# Designing a nanobody against a bacterial cupin

The target was a bacterial cupin type-2 domain-containing protein, possibly a single domain of it. Its binding site combined β-strands with neighbouring loops.

Target sequence: MAISHTAPGQPVDALPTGSSDSPERTSALFKSKDLEVMRLILKSGSSLPPHKVPGEITIHCLAGSISVTASGATHILRTGQLSFLLGNTVHDVVALEDTVALVTVAINK

Starting nanobody: QLQLVESGGGLVQAGGSMRLSCAASRNVYEYDVGWHRQAPGKQRELVAKIFFSFTYDADSVKGRFTISRDNTKNTVYLQMNSLKVEDTAVYYCAAREIGSPEYYWGQGTQVTVSS

This is the structural model for those sequences.
Amino acid sequence: MAISHTAPGQPVDALPTGSSDSPERTSALFKSKDLEVMRLILKSGSSLPPHKVPGEITIHCLAGSISVTASGATHILRTGQLSFLLGNTVHDVVALEDTVALVTVAINK
Amino acid sequence: QLQLVESGGGLVQAGGSMRLSCAASRNVYEYDVGWHRQAPGKQRELVAKIFFSFTYDADSVKGRFTISRDNTKNTVYLQMNSLKVEDTAVYYCAAREIGSPEYYWGQGTQVTVSS
Repeated sequence: MAISHTAPGQPVDALPTGSSDSPERTSALFKSKDLEVMRLILKSGSSLPPHKVPGEITIHCLAGSISVTASGATHILRTGQLSFLLGNTVHDVVALEDTVALVTVAINK
Repeated sequence: QLQLVESGGGLVQAGGSMRLSCAASRNVYEYDVGWHRQAPGKQRELVAKIFFSFTYDADSVKGRFTISRDNTKNTVYLQMNSLKVEDTAVYYCAAREIGSPEYYWGQGTQVTVSS
């Protein structure tokens, strides 16, 4: 079972707080029946190889910038920007600087 | 420190199926966990990877291999179907924190596909 201690309605920090209670590594903020939200933390130059998930996702850059390549197109998400991808869309991610992003996954088929 | 133990390898005829298991010493849902393989005389290559709800599979195994996970057993699986002789290799389980350059490796399990 994925570890999530956040109850419905309970606020959670999207950005790391810098305290020992807010780890500075990629982690799930919560996972419910229909949603998973993760905090993606990448150092500049780090990348994720091509990957996919059945559901739709959003990627929201909270700090830094990331390059997302999908369907032969590359788009840069800068701080404050977000985008979404349809289910089963193969994509890769490259951090162009130290980046914190919020990734929401719709859990469906 | 994270420990990984592979099992399930062996001899199988071409066209057959086999499931590999990678038992982790703790929960690895938030880790980048993958199967790599190394055939004799070849470089080690990534075959499939799972992290959170996302997966990856290499073109050479697309449609034939499926990675999955059972978090109650801290175990990641590789289901290998329609096996070909070129799938013969030592298969290694590897894990790392997302974005980290440092991998933990298992000892490997041999898969041999005969014609």

The site included target strand residues S27, A28, E36, M38, L48 and V105, along with the loop from P49 to V53. The nanobody met it with its three binding loops, CDR1, CDR2 and CDR3. Numbering runs sequentially along each chain and follows no antibody scheme.

Each candidate carried one swap, made on the best design so far, called the current lead. All structures and binding effects were computed rather than measured, and they could be mistaken.

## 1. Y56H

Benchmarked against the starting design, the Y56H candidate ranked about equally for predicted binding. In CDR2, tyrosine had rested against target P50. Histidine kept that contact and added a hydrogen bond to the P50 backbone, while binder F52 lost contact with target E36. The new bond brought no evident net benefit, so the starting design remained the current lead.

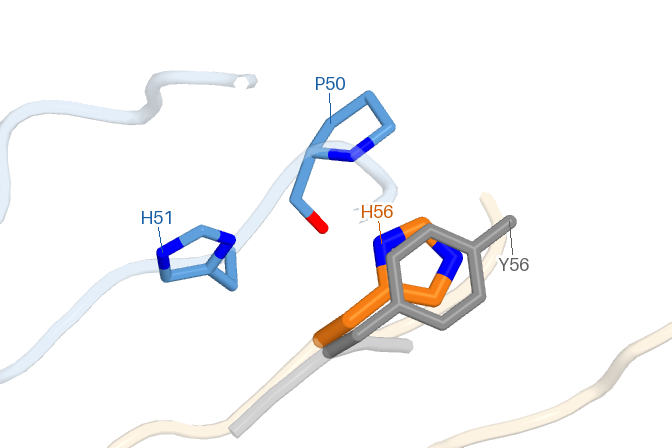
Y56H beside target P50 and H51, with the old side chain gray, the new one orange and target residues blue. Here and below, any dashes link polar atoms that lie close in one sampled model; some don't hold up in repeat predictions, and the text doesn't count them.

## 2. Y56G

After Y56G, the binder was predicted to hold the target more tightly than the current lead did. Without the ring that had lain against target P50, position 56 only grazed P50 and H51. Binder I98 gained contact with target L48, while binder F52 and F54 lost target E36 and V103, respectively.

These contacts did not readily explain the gain. Possibly glycine relieved crowding or let CDR2 adopt a more comfortable backbone shape. Y56G was carried forward.

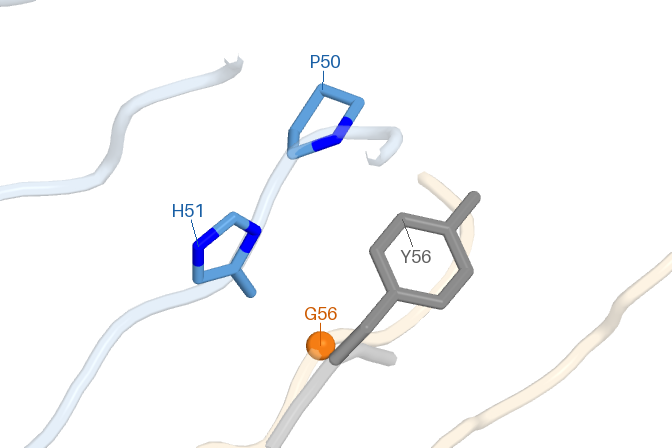
Y56G beside target P50 and H51.

## 3. F52R

For F52R, the predicted call was far worse. This CDR2 phenylalanine had covered target T26, S27, A28 and M38, whereas the arginine candidate could not be placed reliably. A flexible, charged chain was probably a poor substitute for a flat, nonpolar ring on that patch. F52 stayed.

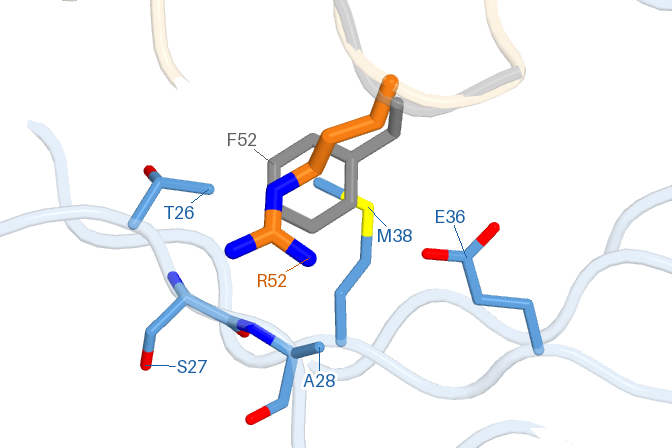
F52R with target T26, S27, A28, E36 and M38.

## 4. S53M

Compared with the current lead, S53M ranked higher for predicted binding. Serine, in CDR2, had formed a hydrogen bond with target E36. Methionine gave that up and reached target V105 and I107, and binder F54 regained target V103. Covering these nonpolar side chains may have been worth more than a polar bond that water could also supply. S53M joined Y56G in the current lead.

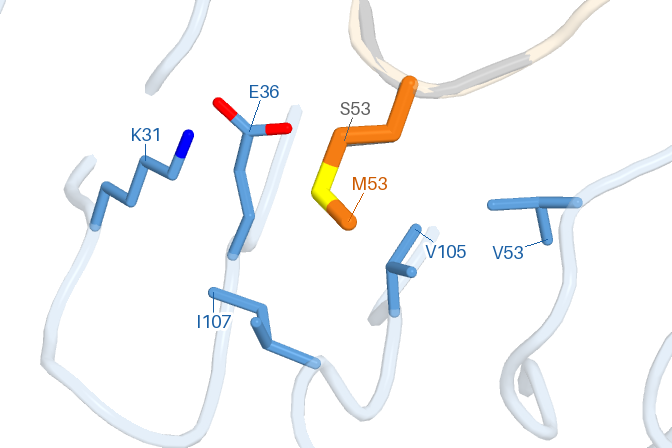
S53M with target E36, V105 and I107.

## 5. F51Y

With F51Y, the modelled binder held on far more loosely than the current lead. The CDR2 phenylalanine had leaned on target H51. Tyrosine preserved that contact and added a hydrogen bond to H51, but the binder shifted on the target. Making room for the hydroxyl may have disturbed the wider fit, and the swap was dropped.

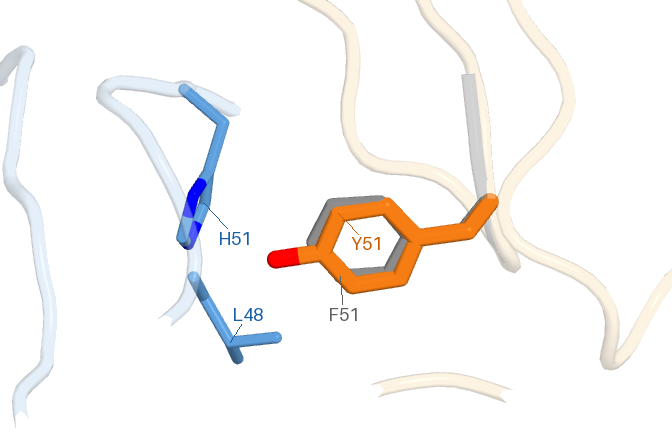
F51Y near target L48 and H51.

## 6. I98T

The computed call on I98T was no real difference. In CDR3, isoleucine had touched target T26 and L48. The smaller threonine lost L48 but stayed against T26 and bonded to it through its own backbone. Binder F51 picked up target L48, and binder R96 formed a hydrogen bond with the backbone of target S47. Gains and losses apparently balanced, and I98 was retained.

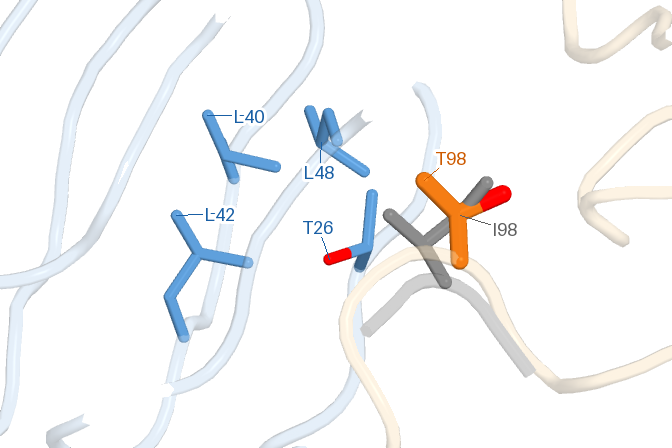
I98T among target T26, L40, L42 and L48.

## 7. Y29N

Set against the current lead, Y29N ranked lower for predicted binding. The CDR1 tyrosine had contacted target M1 and E36 and made hydrogen bonds to K31 and E36. Asparagine found no lasting partner. Although it too can donate and accept hydrogen bonds, it was probably too short to span the gap. Y29 stayed.

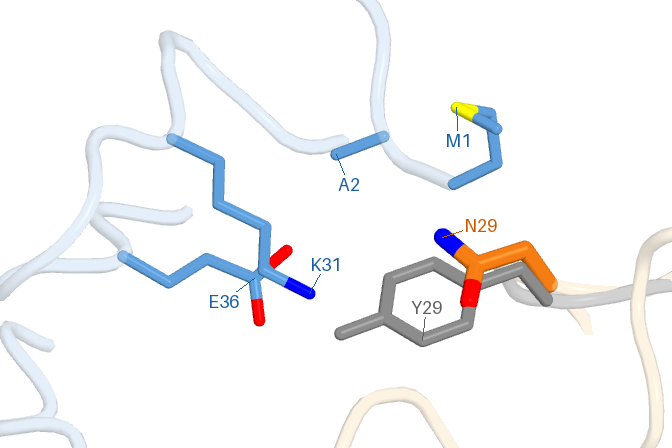
Y29N with target M1, A2, K31 and E36.

## 8. K49N

After K49N, the binder was expected to grip the target more tightly than the current lead did. Lysine, in CDR2, had pressed against target P49, whereas asparagine only brushed P49 and P50. No new interaction accounted for the improvement, though withdrawing a long, charged chain from beside the prolines may have reduced crowding or the cost of shedding water. The current lead now carried K49N, S53M and Y56G.

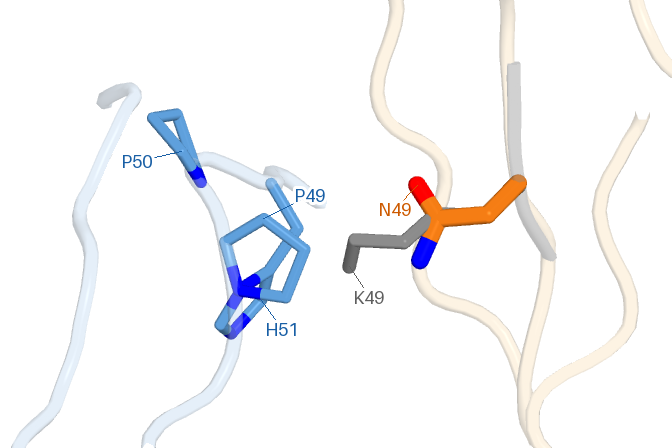
K49N beside target P49, P50 and H51.

## 9. G99F

For G99F, the prediction came out worse. The CDR3 glycine had used its backbone to make a hydrogen bond with target S46. Phenylalanine lost that bond and spread across target L40, L42, S46, S47 and L48, while binder F54 traded target V103 for M38. The broader contact apparently did not repay the loss of glycine's backbone arrangement, and the swap was discarded.

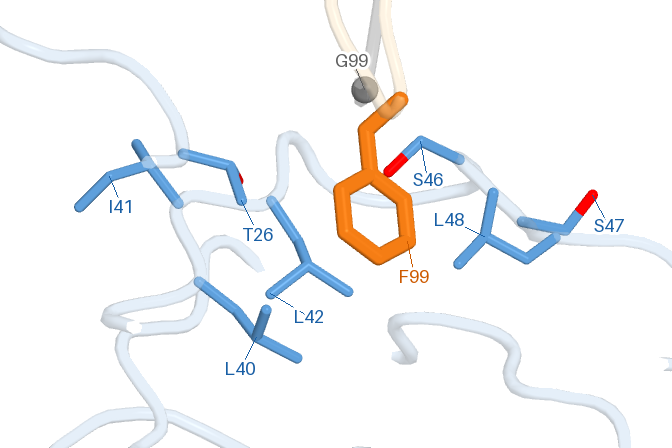
G99F with target L40, L42, S46, S47 and L48.

## 10. G56Y

Benchmarked against the current lead, G56Y ranked far lower for predicted binding. Restoring the original tyrosine replaced glycine's glancing approach to target P50 and H51 with direct contact on P50 and V90. This agreed with candidate 2 and suggested that a ring here hindered the overall fit even while touching more of the target. G56 was kept.

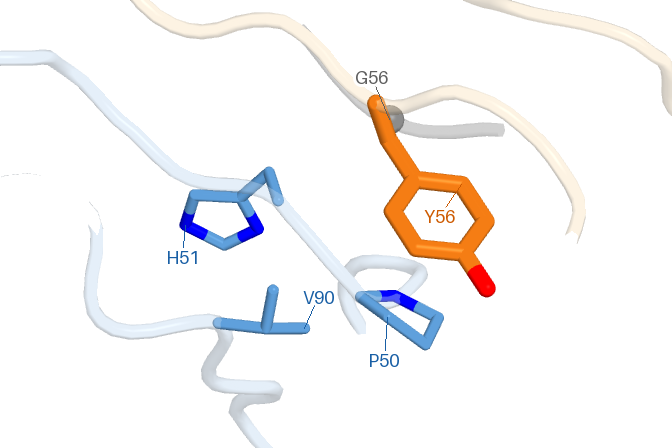
G56Y near target P50, H51 and V90.

## 11. F51I

After F51I, the predicted hold was looser than that of the current lead. Phenylalanine had by now lain against both L48 and H51 of the target, but isoleucine scarcely reached L48. Binder M53 and F54 gained target V105 and M38, respectively, while binder Y29 lost its hydrogen bond to target K31. Nonpolar character alone seemed insufficient without the ring's reach and flat face, so F51 remained.

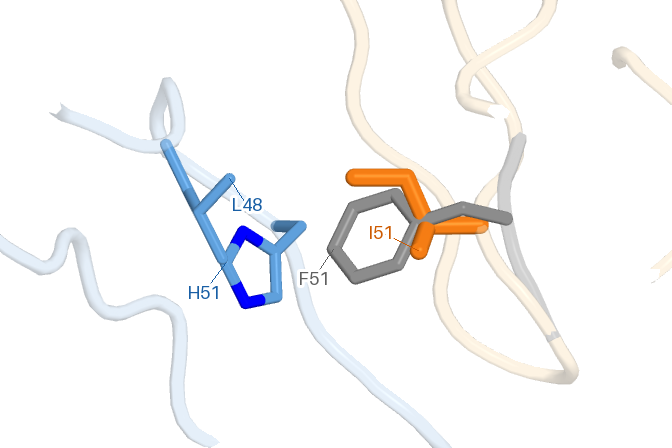
F51I near target L48 and H51.

## 12. F54M

The modelled call on F54M was worse. This CDR2 ring had nestled among target H51, K52, V53, I57, H91, V103 and V105. Methionine kept only H51 and V53, and the bond from binder Y29 to target K31 disappeared. The slimmer chain probably left this largely nonpolar pocket underfilled, and the swap was not kept.

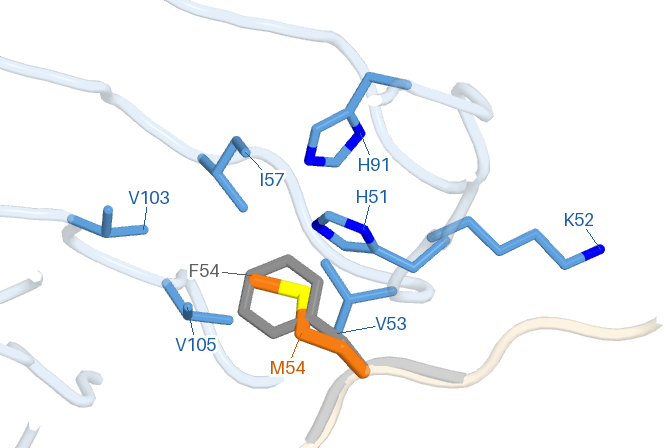
F54M among target H51, V53, I57, H91, V103 and V105.

## 13. F54K

Relative to the current lead, F54K ranked far lower for predicted binding. Phenylalanine had filled the pocket, but the lysine candidate gave no trustworthy arrangement from which to read contacts. Losing the ring and bringing a charge toward the target's valines and isoleucine was a plausible reason for the large drop. F54 stayed.

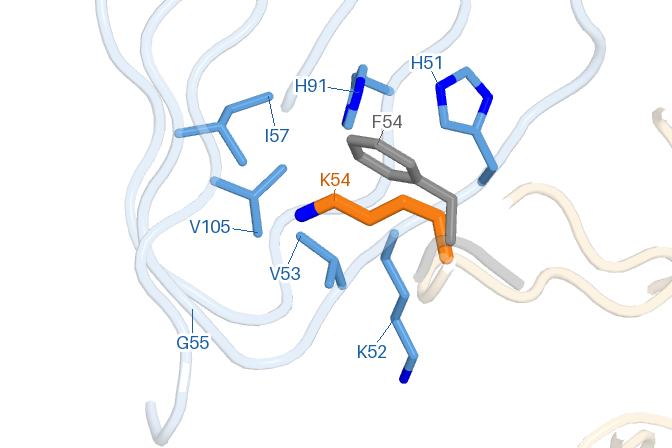
F54K laid onto the earlier design's pose, with target H51, V53, I57, H91 and V105.

## 14. G99E

With G99E, the binder was predicted to hold on more loosely than the current lead. Glutamate contacted target R25 and bonded to the T26 backbone, but glycine's hydrogen bond to target S46 was gone. Binder Y29 also lost its bond to target K31, and binder F54 and I98 lost target V103 and L48, respectively. Meeting an oppositely charged residue apparently could not offset these losses, and G99 was retained.

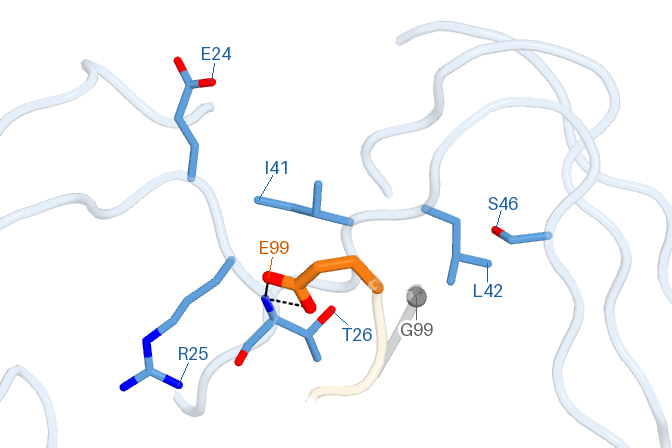
G99E with target R25, T26 and S46.

## 15. G56R

For G56R, the computed call was far worse. Arginine lay against target P50, which glycine had only skimmed. Tyrosine, histidine and arginine had now all compared poorly with glycine, directly or through the starting design. Given their differing chemistry, bulk or backbone freedom seemed a likelier explanation than charge alone. The current lead was unchanged.

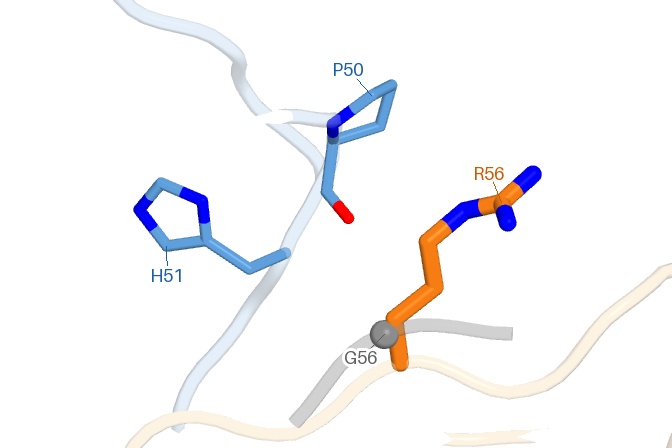
G56R beside target P50 and H51.

## 16. G99N

Against the current lead, G99N ranked lower for predicted binding. Asparagine touched target L42 but lacked the backbone bond to S46. Binder M53 gained contact with target E36, while binder Y29 lost its bond to target K31. Aromatic, acidic and neutral polar replacements had all forfeited the S46 bond, suggesting that it depended on glycine's small size or flexibility. G99 stayed.

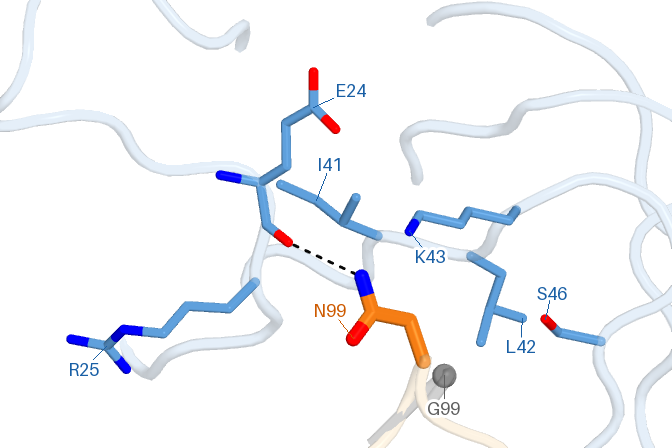
G99N with target R25, L42 and S46.

## 17. M53L

After M53L, the binder was predicted to hold the target about as tightly as the current lead did. Methionine at this stage rested on target I107 alone, whereas leucine contacted E36, V105 and I107. Either nonpolar chain seemed adequate for this patch, and the added contacts brought no clear advantage. M53 was kept.

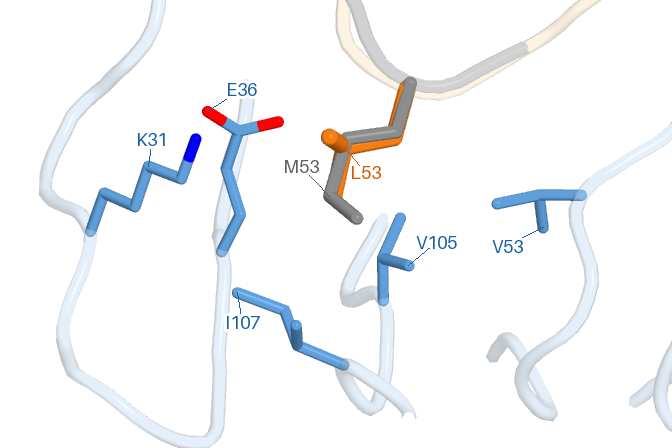
M53L with target E36, V105 and I107.

## The final design and the target's preferences

The best design overall was candidate 8, which combined K49N, S53M and Y56G, all in CDR2. It ranked far above the starting nanobody for predicted binding, and its interface was modelled with confidence.

Final nanobody: QLQLVESGGGLVQAGGSMRLSCAASRNVYEYDVGWHRQAPGKQRELVANIFFMFTGDADSVKGRFTISRDNTKNTVYLQMNSLKVEDTAVYYCAAREIGSPEYYWGQGTQVTVSS

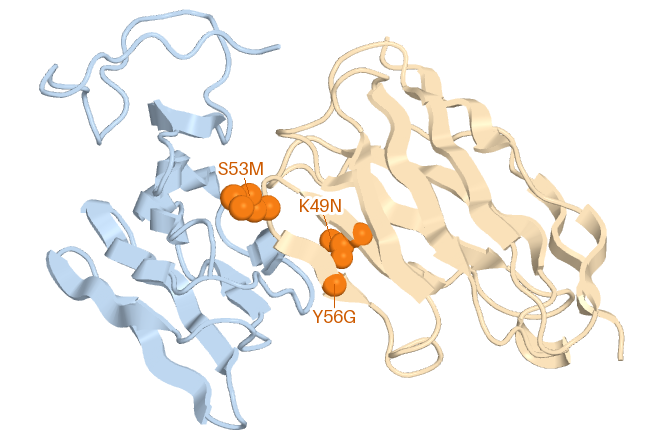
The whole final complex, with the target pale blue, the binder pale orange and side chains that differ from the start as orange spheres.

The predictions favored an interface built around the binder's CDR2 phenylalanines: F51 against target L48 and H51, F52 across target T26 to A28 and M38, and F54 in the pocket lined by target V53, I57, V103 and V105. Beside them, binder T55 paired its backbone with that of target K52. Binder position 53 was best served by a nonpolar chain, methionine or leucine, that reached target I107.

Around that core, the models favored binder Y29, long enough to bond with target K31 and E36, and binder G99, whose backbone bonded to target S46. Binder position 98 accepted isoleucine or threonine. Near target P49 and P50, less bulk was preferred, with asparagine at binder position 49 and glycine at 56.

The changes to avoid, by these predictions, were a positive charge at binder position 52 or 54, loss of the ring at 51 or 54, a hydroxyl on the ring at 51, a short chain at 29, bulk at 56 and a side chain at 99. An extra contact or hydrogen bond was not, by itself, a sign of better predicted binding.